Side-chain swaps in a minibinder against an HTH hxlR-type domain-containing protein

Target sequence: MKKPVKSPNSRSKPVKATPAKTKPAATKTHRSLCPINLALEAIGDNWSMLIVRDLMLRGHNSYQGFLRSEEKIATNILADRLVKLEQNGLITKSADPSDKRKFIYALTERGADLAPLLVEMALYGLKYEPLANMAKEVVLDMQKNKQTFAQRLTRNFTPKTKIKPAPKKADLDPVEETLSLF

Starting binder sequence: SKEEQLDRLNGKLSGLIQFLVQGVPVAELLKSDNPDVAEIARQAESMSPAEQFEFMVKLYKRLRAEEEELERQ

Co-folded model of the target and the binder:
């Protein structure tokens, strides 16, 4: 059974375009709703997680800083990936206060939540790639203390929130009181 | 405060990670905006590369132990 081949669009004179209807707000289309796929659509290229790495580990926060990375990202790819990361809510872009012609990039809280994934990626590479290299003492700490290690990567790049005291039940609104039971 | 002590330890540990993981040289750490990191770099400035590595590893271990103790309280 042969699939029908779609005919190539013939060029015909366009009917004068009128705005037919208000278009719905742009909606994201996804290959699937699998959570692994959704993450891959945001960060699953060869460069996005390396940009995140540089923000967490190095304090590279400028376009020129990212270009100096050992992997030698091309300028057009870097520009595209920075736009993608910003559109996905993983980084912010702001003017450099010391040079308004330049931009500073920073992780959002959502972007900083990639730190545990970055640690697991590094451990995977260290386990299976014989040329992988990292200082042995840091590897041991990362292996033994994955969660603490990941938290350290982001303490300077996430909002610092003090733990609020638990409200007393008498002070809770009705919704908060119900939630505290769970 | 405990939060301020932990933040200061985190800043130092992040600077050591830059040296130990990303290979940021001592000369660049001297320029750090974090005065603790710049001071660590100053202490290592006159050491050989092997001595710098050993110094930074020992300091990393000590600061991690200090952080763990502070979290236990």
């Amino acid at each position: 059974m042969k699939k029908p081949v779609k005919s190539p669009n013939s060029r015909s004179k366009p009917v004068k375009a009128t705005p037919a209807k208000t278009k719905p707000a742009a909606t994201k289309t996804h290959r699937s709703l699998c959570p692994i796929n959704l993450a891959l659509e945001a960060i699953g290229d060869n460069w996005s997680m390396l940009i995140v790495r540089d923000l967490m580990l190095r304090g590279h926060n400028s376009y020129q800083g990212f270009l100096r990375s050992e992997e030698k990202i091309a300028t057009n790819i870097l520009a595209d990936r920075l736009v993608k990361l910003e559109q996905n809510g993983l980084i912010t872009k702001s003017a450099d206060p010391s040079d308004k012609r330049k931009f500073i990039y920073a992780l959002t809280e959502r972007g900083a939540d990639l730190a545990p994934l970055l640690v697991e990626m590094a451990l995977y590479g260290l386990k299976y790639e014989p040329l992988a290299n990292m200082a042995k003492e840091v590897v041991l700490d990362m292996q033994k203390n994955k969660q603490t290690f990941a938290q350290r990567l982001t303490r300077n790049f996430t909002p610092k929130t003090k733990i609020k005291p638990a409200p007393k039940k008498a002070d809770l609104d009705p919704v908060e009181e119900t939630l505290s039971l769970f | 405060s405990k939060e301020e002590q932990l933040d200061r330890l985190n800043g130092k540990l992040s600077g050591l990670i830059q040296f130990l993981v990303q290979g940021v040289p001592v000369a660049e750490l001297l320029k750090s905006d974090n005065p603790d990191v710049a001071e660590i770099a100053r202490q290592a400035e006159s050491m050989s590369p092997a001595e710098q590595f050993e110094f930074m590893v020992k300091l990393y271990k000590r600061l991690r132990a200090e952080e763990e103790e502070l979290e236990r309280q």

All structures and binding effects were computed rather than measured, and may not hold in an experiment.

1. The L13->Q variant, in binder helix 1, was predicted to bind less tightly than the starting design, the initial baseline. Neither had a reliable pose on the target, so contacts could not explain the cost of exchanging a hydrophobic side chain for a polar one.

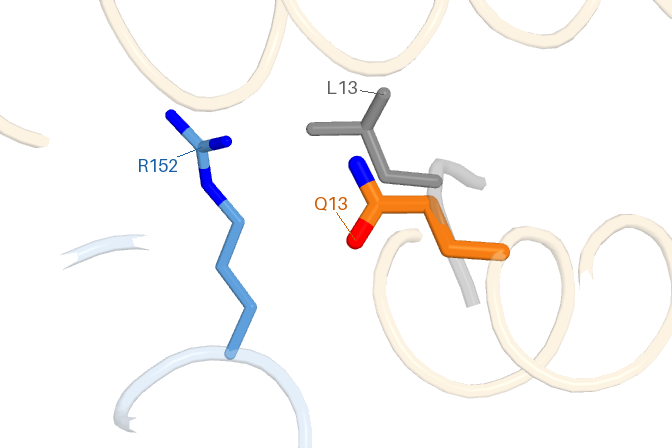
Binder swap L13->Q near target R152, with the old side chain gray, the new one orange and target residues blue. Dashes in these pictures mark polar contacts in a single prediction; the discussion ignores those that don't recur across predictions.

2. E67->D, in binder helix 4, was flagged as making little difference to predicted affinity. The swap shortened the side chain and kept its negative charge. The binder's placement remained uncertain, and the baseline stood.

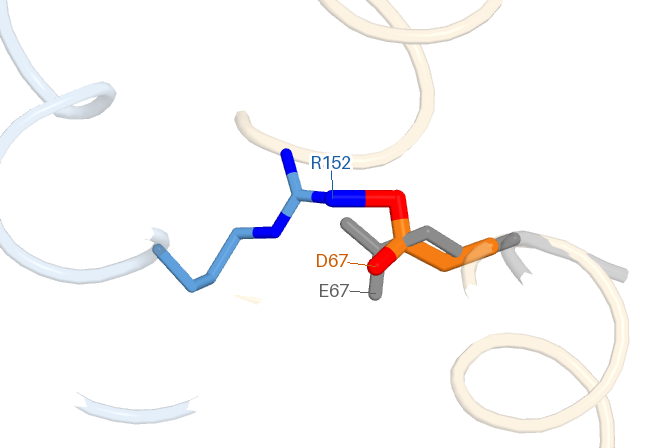
E67->D and target R152, with the old binder laid onto the new pose.

3. I17->W, in helix 1, was expected to weaken binding. Tryptophan needs much more room than isoleucine, but without a dependable pose for either design, crowding was only a possible explanation.

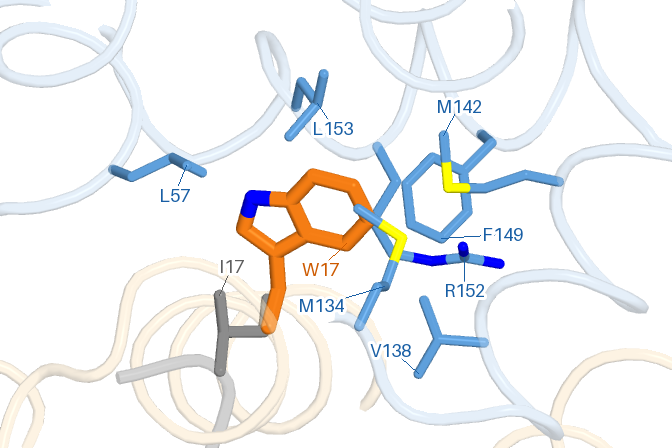
I17->W among target residues including L57, M134, V138, F149 and R152.

4. The Y60->D variant, in helix 4, was modelled as binding less tightly than the baseline. A large aromatic ring gave way to a small acid. Neither design settled convincingly on the target, so no particular contact could be blamed.

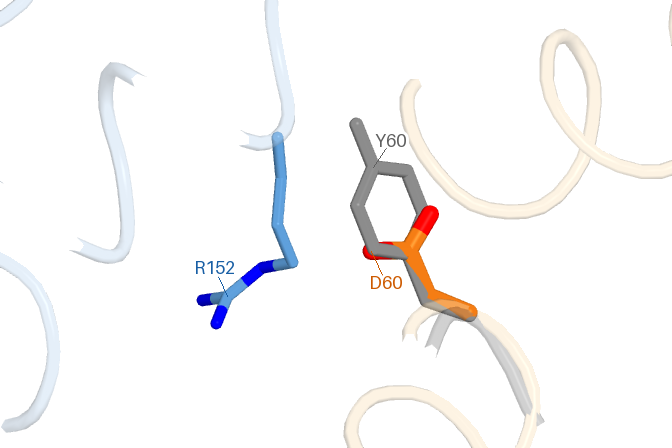
Y60->D and target R152, with the old binder laid onto the new pose.

5. N10->D, in helix 1, was flagged for a large gain in predicted affinity. The binder now took a well-defined pose, with D10 forming salt bridges to target R152 and R155. Asparagine and aspartate are nearly the same size, so the added negative charge probably anchored the helix against this arginine pair. This variant became the baseline.

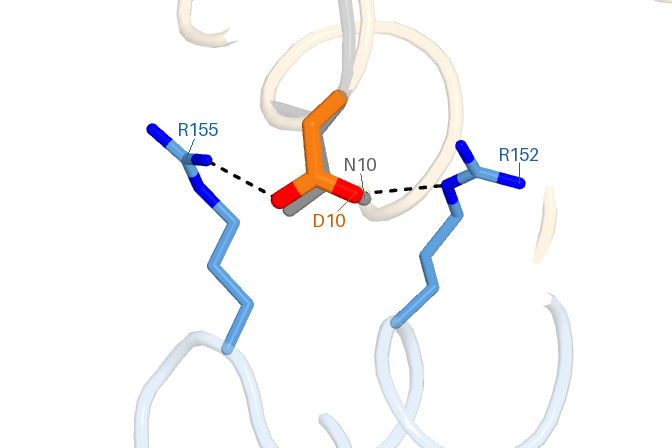
N10->D with target R152 and R155, the old binder laid onto the new pose.

6. V24->R, in a binder loop, was expected to leave binding about as it was. Valine had only grazed target R58, whereas arginine hydrogen-bonded to its backbone. However, the pose shifted: binder Q18 lost a hydrogen bond to the target L57 backbone, E28 its salt bridge to target R58, and Y60 its packing against target E137. Binder E68 also approached the like-charged target D141. Gains and losses may have cancelled, and the swap was not kept.

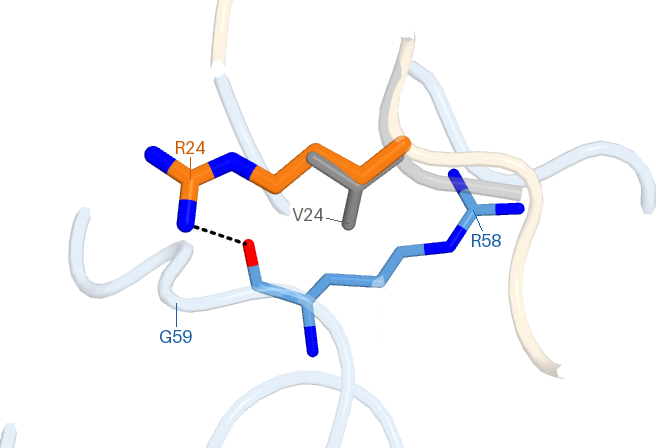
V24->R beside target R58 and G59.

7. The K61->V variant, in helix 4, was predicted to bind more tightly than the baseline. Lysine had made little contact with target E137 despite their opposite charges, while valine rested against it. That compact fit apparently outweighed binder Y60 losing its packing with E137 and binder E68 nearing target D141. The swap joined N10->D in the baseline.

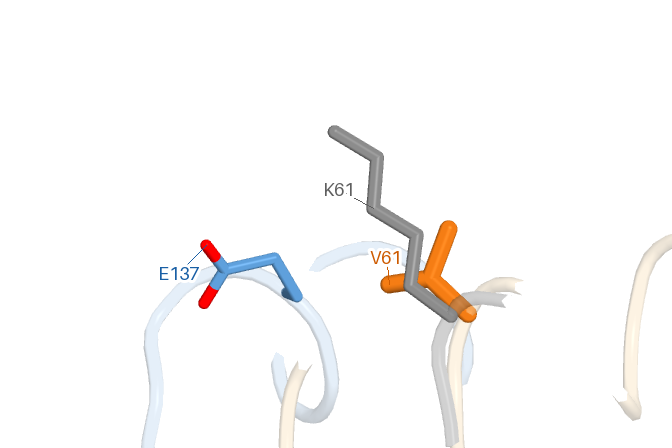
K61->V beside target E137.

8. S14->D, in helix 1, was flagged for a large loss of computed affinity. Serine had lightly brushed target L57, R152 and R155. Aspartate instead hydrogen-bonded to target N156, and the pose moved. The nearby arginines gave it no salt bridge, suggesting that a larger, charged group fitted this spot poorly.

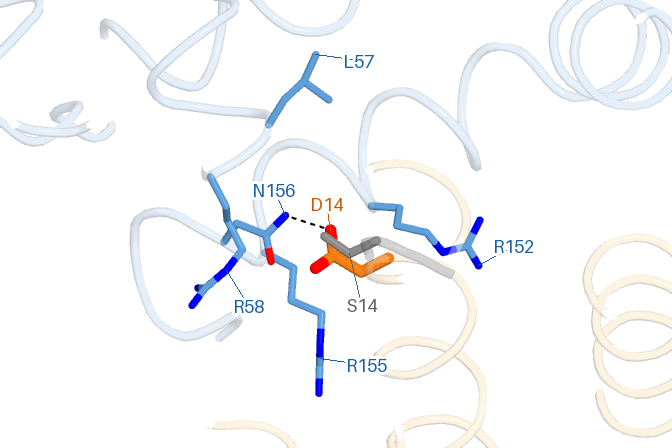
S14->D among target L57, R58, R152, R155 and N156.

9. G11->A, in helix 1, was expected to leave binding essentially unchanged. Both residues made only marginal contact with target R155, so the extra methyl group seemed to add little. The baseline retained glycine.

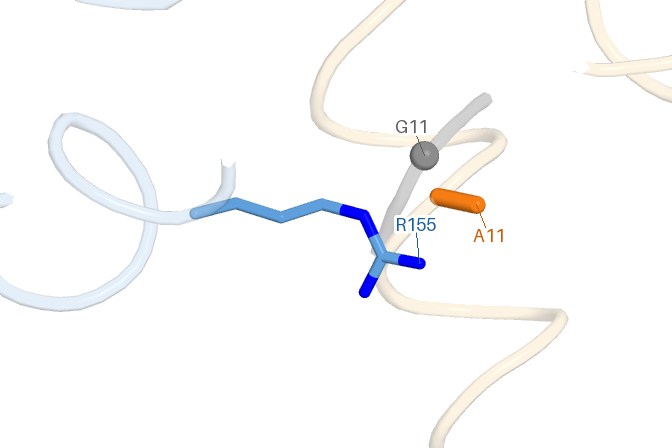
G11->A beside target R155.

10. The E67->Q variant, in helix 4, was predicted to bind far less tightly than the baseline. A salt bridge to target R152 became a hydrogen bond, and the pose shifted. Glutamine preserves glutamate's length but removes its charge, making charge the likely requirement. The tolerated E67->D swap agreed with this reading, although it came before the binder had a reliable pose.

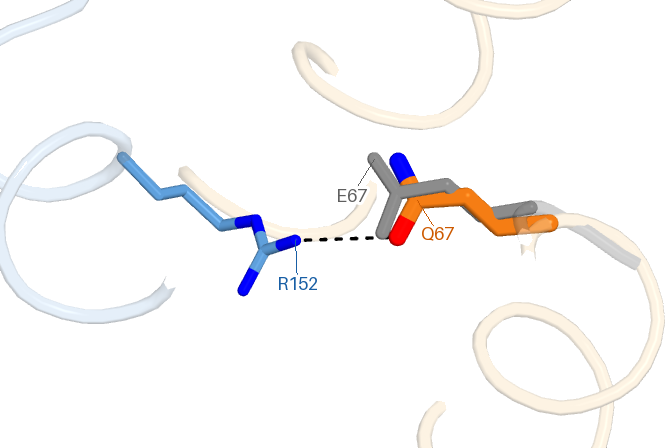
E67->Q beside target R152.

11. E71->K, near the end of helix 4, was flagged as roughly neutral for predicted affinity. Glutamate had no consistent target partner, and lysine scarcely reached target T148. The pose shifted and binder E68 moved away from target D141. The position appeared too peripheral for charge reversal to matter, and the baseline stayed.

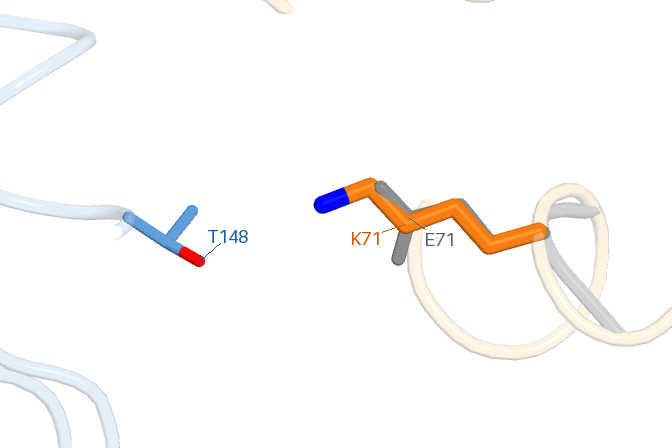
E71->K and target T148, with the old binder laid onto the new pose.

12. R64->E, in helix 4, was expected to weaken binding. Arginine had packed against target D141 and formed a salt bridge with it, despite lying near target R152. Glutamate kept the packing but set two acids together. That repulsion and the lost bridge probably outweighed a benefit at binder E68, which left D141 and paired with target K144.

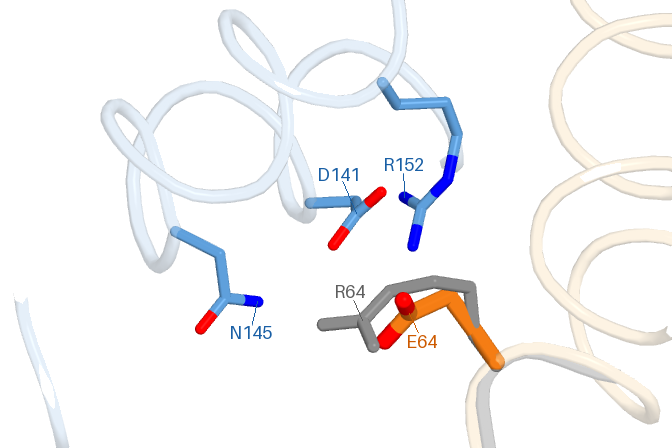
R64->E with target D141, N145 and R152, the old binder laid onto the new pose.

13. The E68->D variant, also in helix 4, was modelled as binding about as well as the baseline. Glutamate had sat near target D141, while the shorter aspartate made no lasting contact. The repulsion it relieved was presumably minor, and the swap was not carried forward.

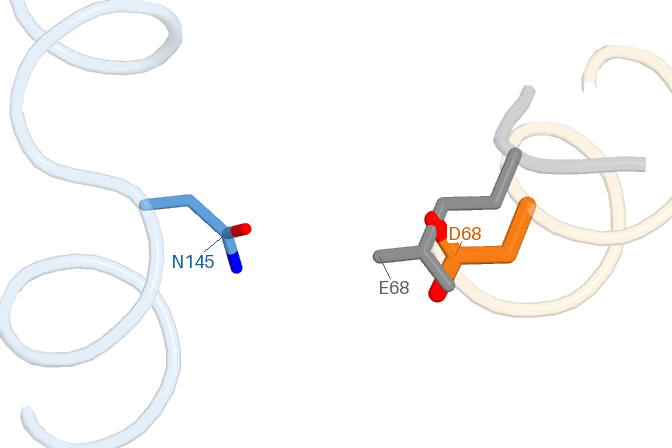
E68->D near target N145.

14. D10->P, in helix 1, was flagged for a steep drop in predicted affinity. Aspartate had bridged target R152 and R155 and lain against R155, whereas proline left the binder without a trustworthy pose. Like the original asparagine, proline lacks the charge for those bridges, and it may also have distorted the helix.

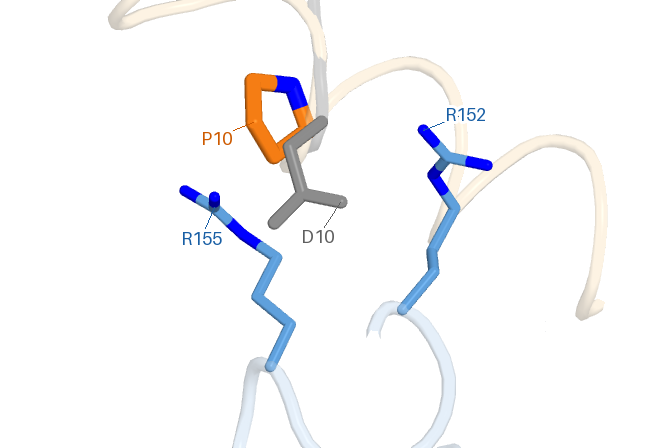
D10->P with target R152 and R155, the variant laid onto the earlier design's pose.

15. V61->R, in helix 4, was expected to weaken binding. Arginine kept the packing against target E137 and added a salt bridge, but the pose shifted. Binder Y60 regained contact with E137 and binder E68 left target D141, while binder D10 lost its packing against target R155. Together with the lysine result, this suggested that a compact side chain suited position 61 better than a long, positive one.

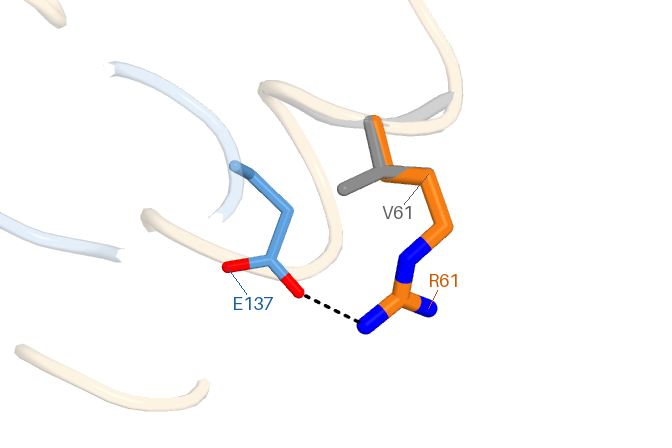
V61->R and target E137, with the old binder laid onto the new pose.

16. The Q22->G variant, in helix 1, was predicted to bind more tightly than the baseline. Glutamine had leaned on target L57, whereas glycine hydrogen-bonded through its backbone to target R58. Binder V21 gained packing against L57 as binder Q18 lost it, V24 settled against target R58, and binder D7 gained a salt bridge to target K160. Removing the side chain plausibly let its neighbors sit closer, and the swap was kept.

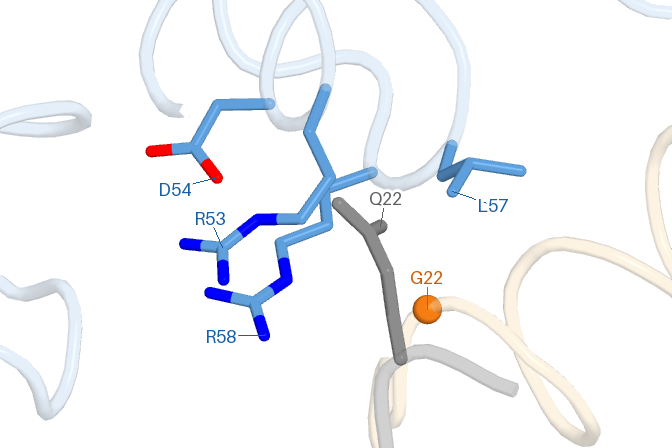
Q22->G among target R53, D54, L57 and R58.

The best design overall carried N10->D/Q22->G/K61->V. Its interface was modelled with confidence, and its predicted binding was far better than that of the start.

Final binder sequence: SKEEQLDRLDGKLSGLIQFLVGGVPVAELLKSDNPDVAEIARQAESMSPAEQFEFMVKLYVRLRAEEEELERQ

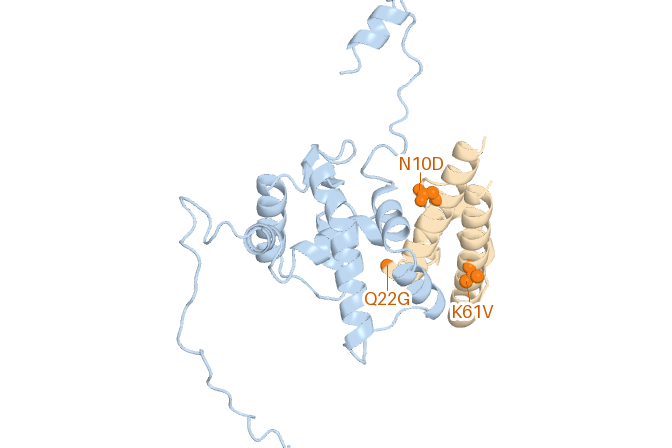
The final complex, with the target pale blue, the binder pale orange and side chains that differ from the start as orange spheres.

Against this target, the predictions most strongly favored well-placed acids: binder D10 facing target R152 and R155, and binder E67 facing R152. They also favored a positive residue at binder position 64 opposite target D141, a compact valine at 61 against target E137, and glycine at 22 beside target R58.

Nonpolar packing accompanied these contacts in the final model. Binder L13 lay against target R152, I17 against target F149 and R152, and Y60 against target V138 and D141, with a hydrogen bond to the latter. The predictions favored keeping aliphatic residues at 13 and 17 and the aromatic at 60, though each was swapped only once, before a reliable pose existed.

The swaps tried at binder positions 11, 24, 68 and 71 made little difference. The predictions argued against removing the charge at 10 or 67, placing an acid at 14, 60 or 64, and introducing a polar residue at 13, a bulky ring at 17 or a long basic side chain at 61.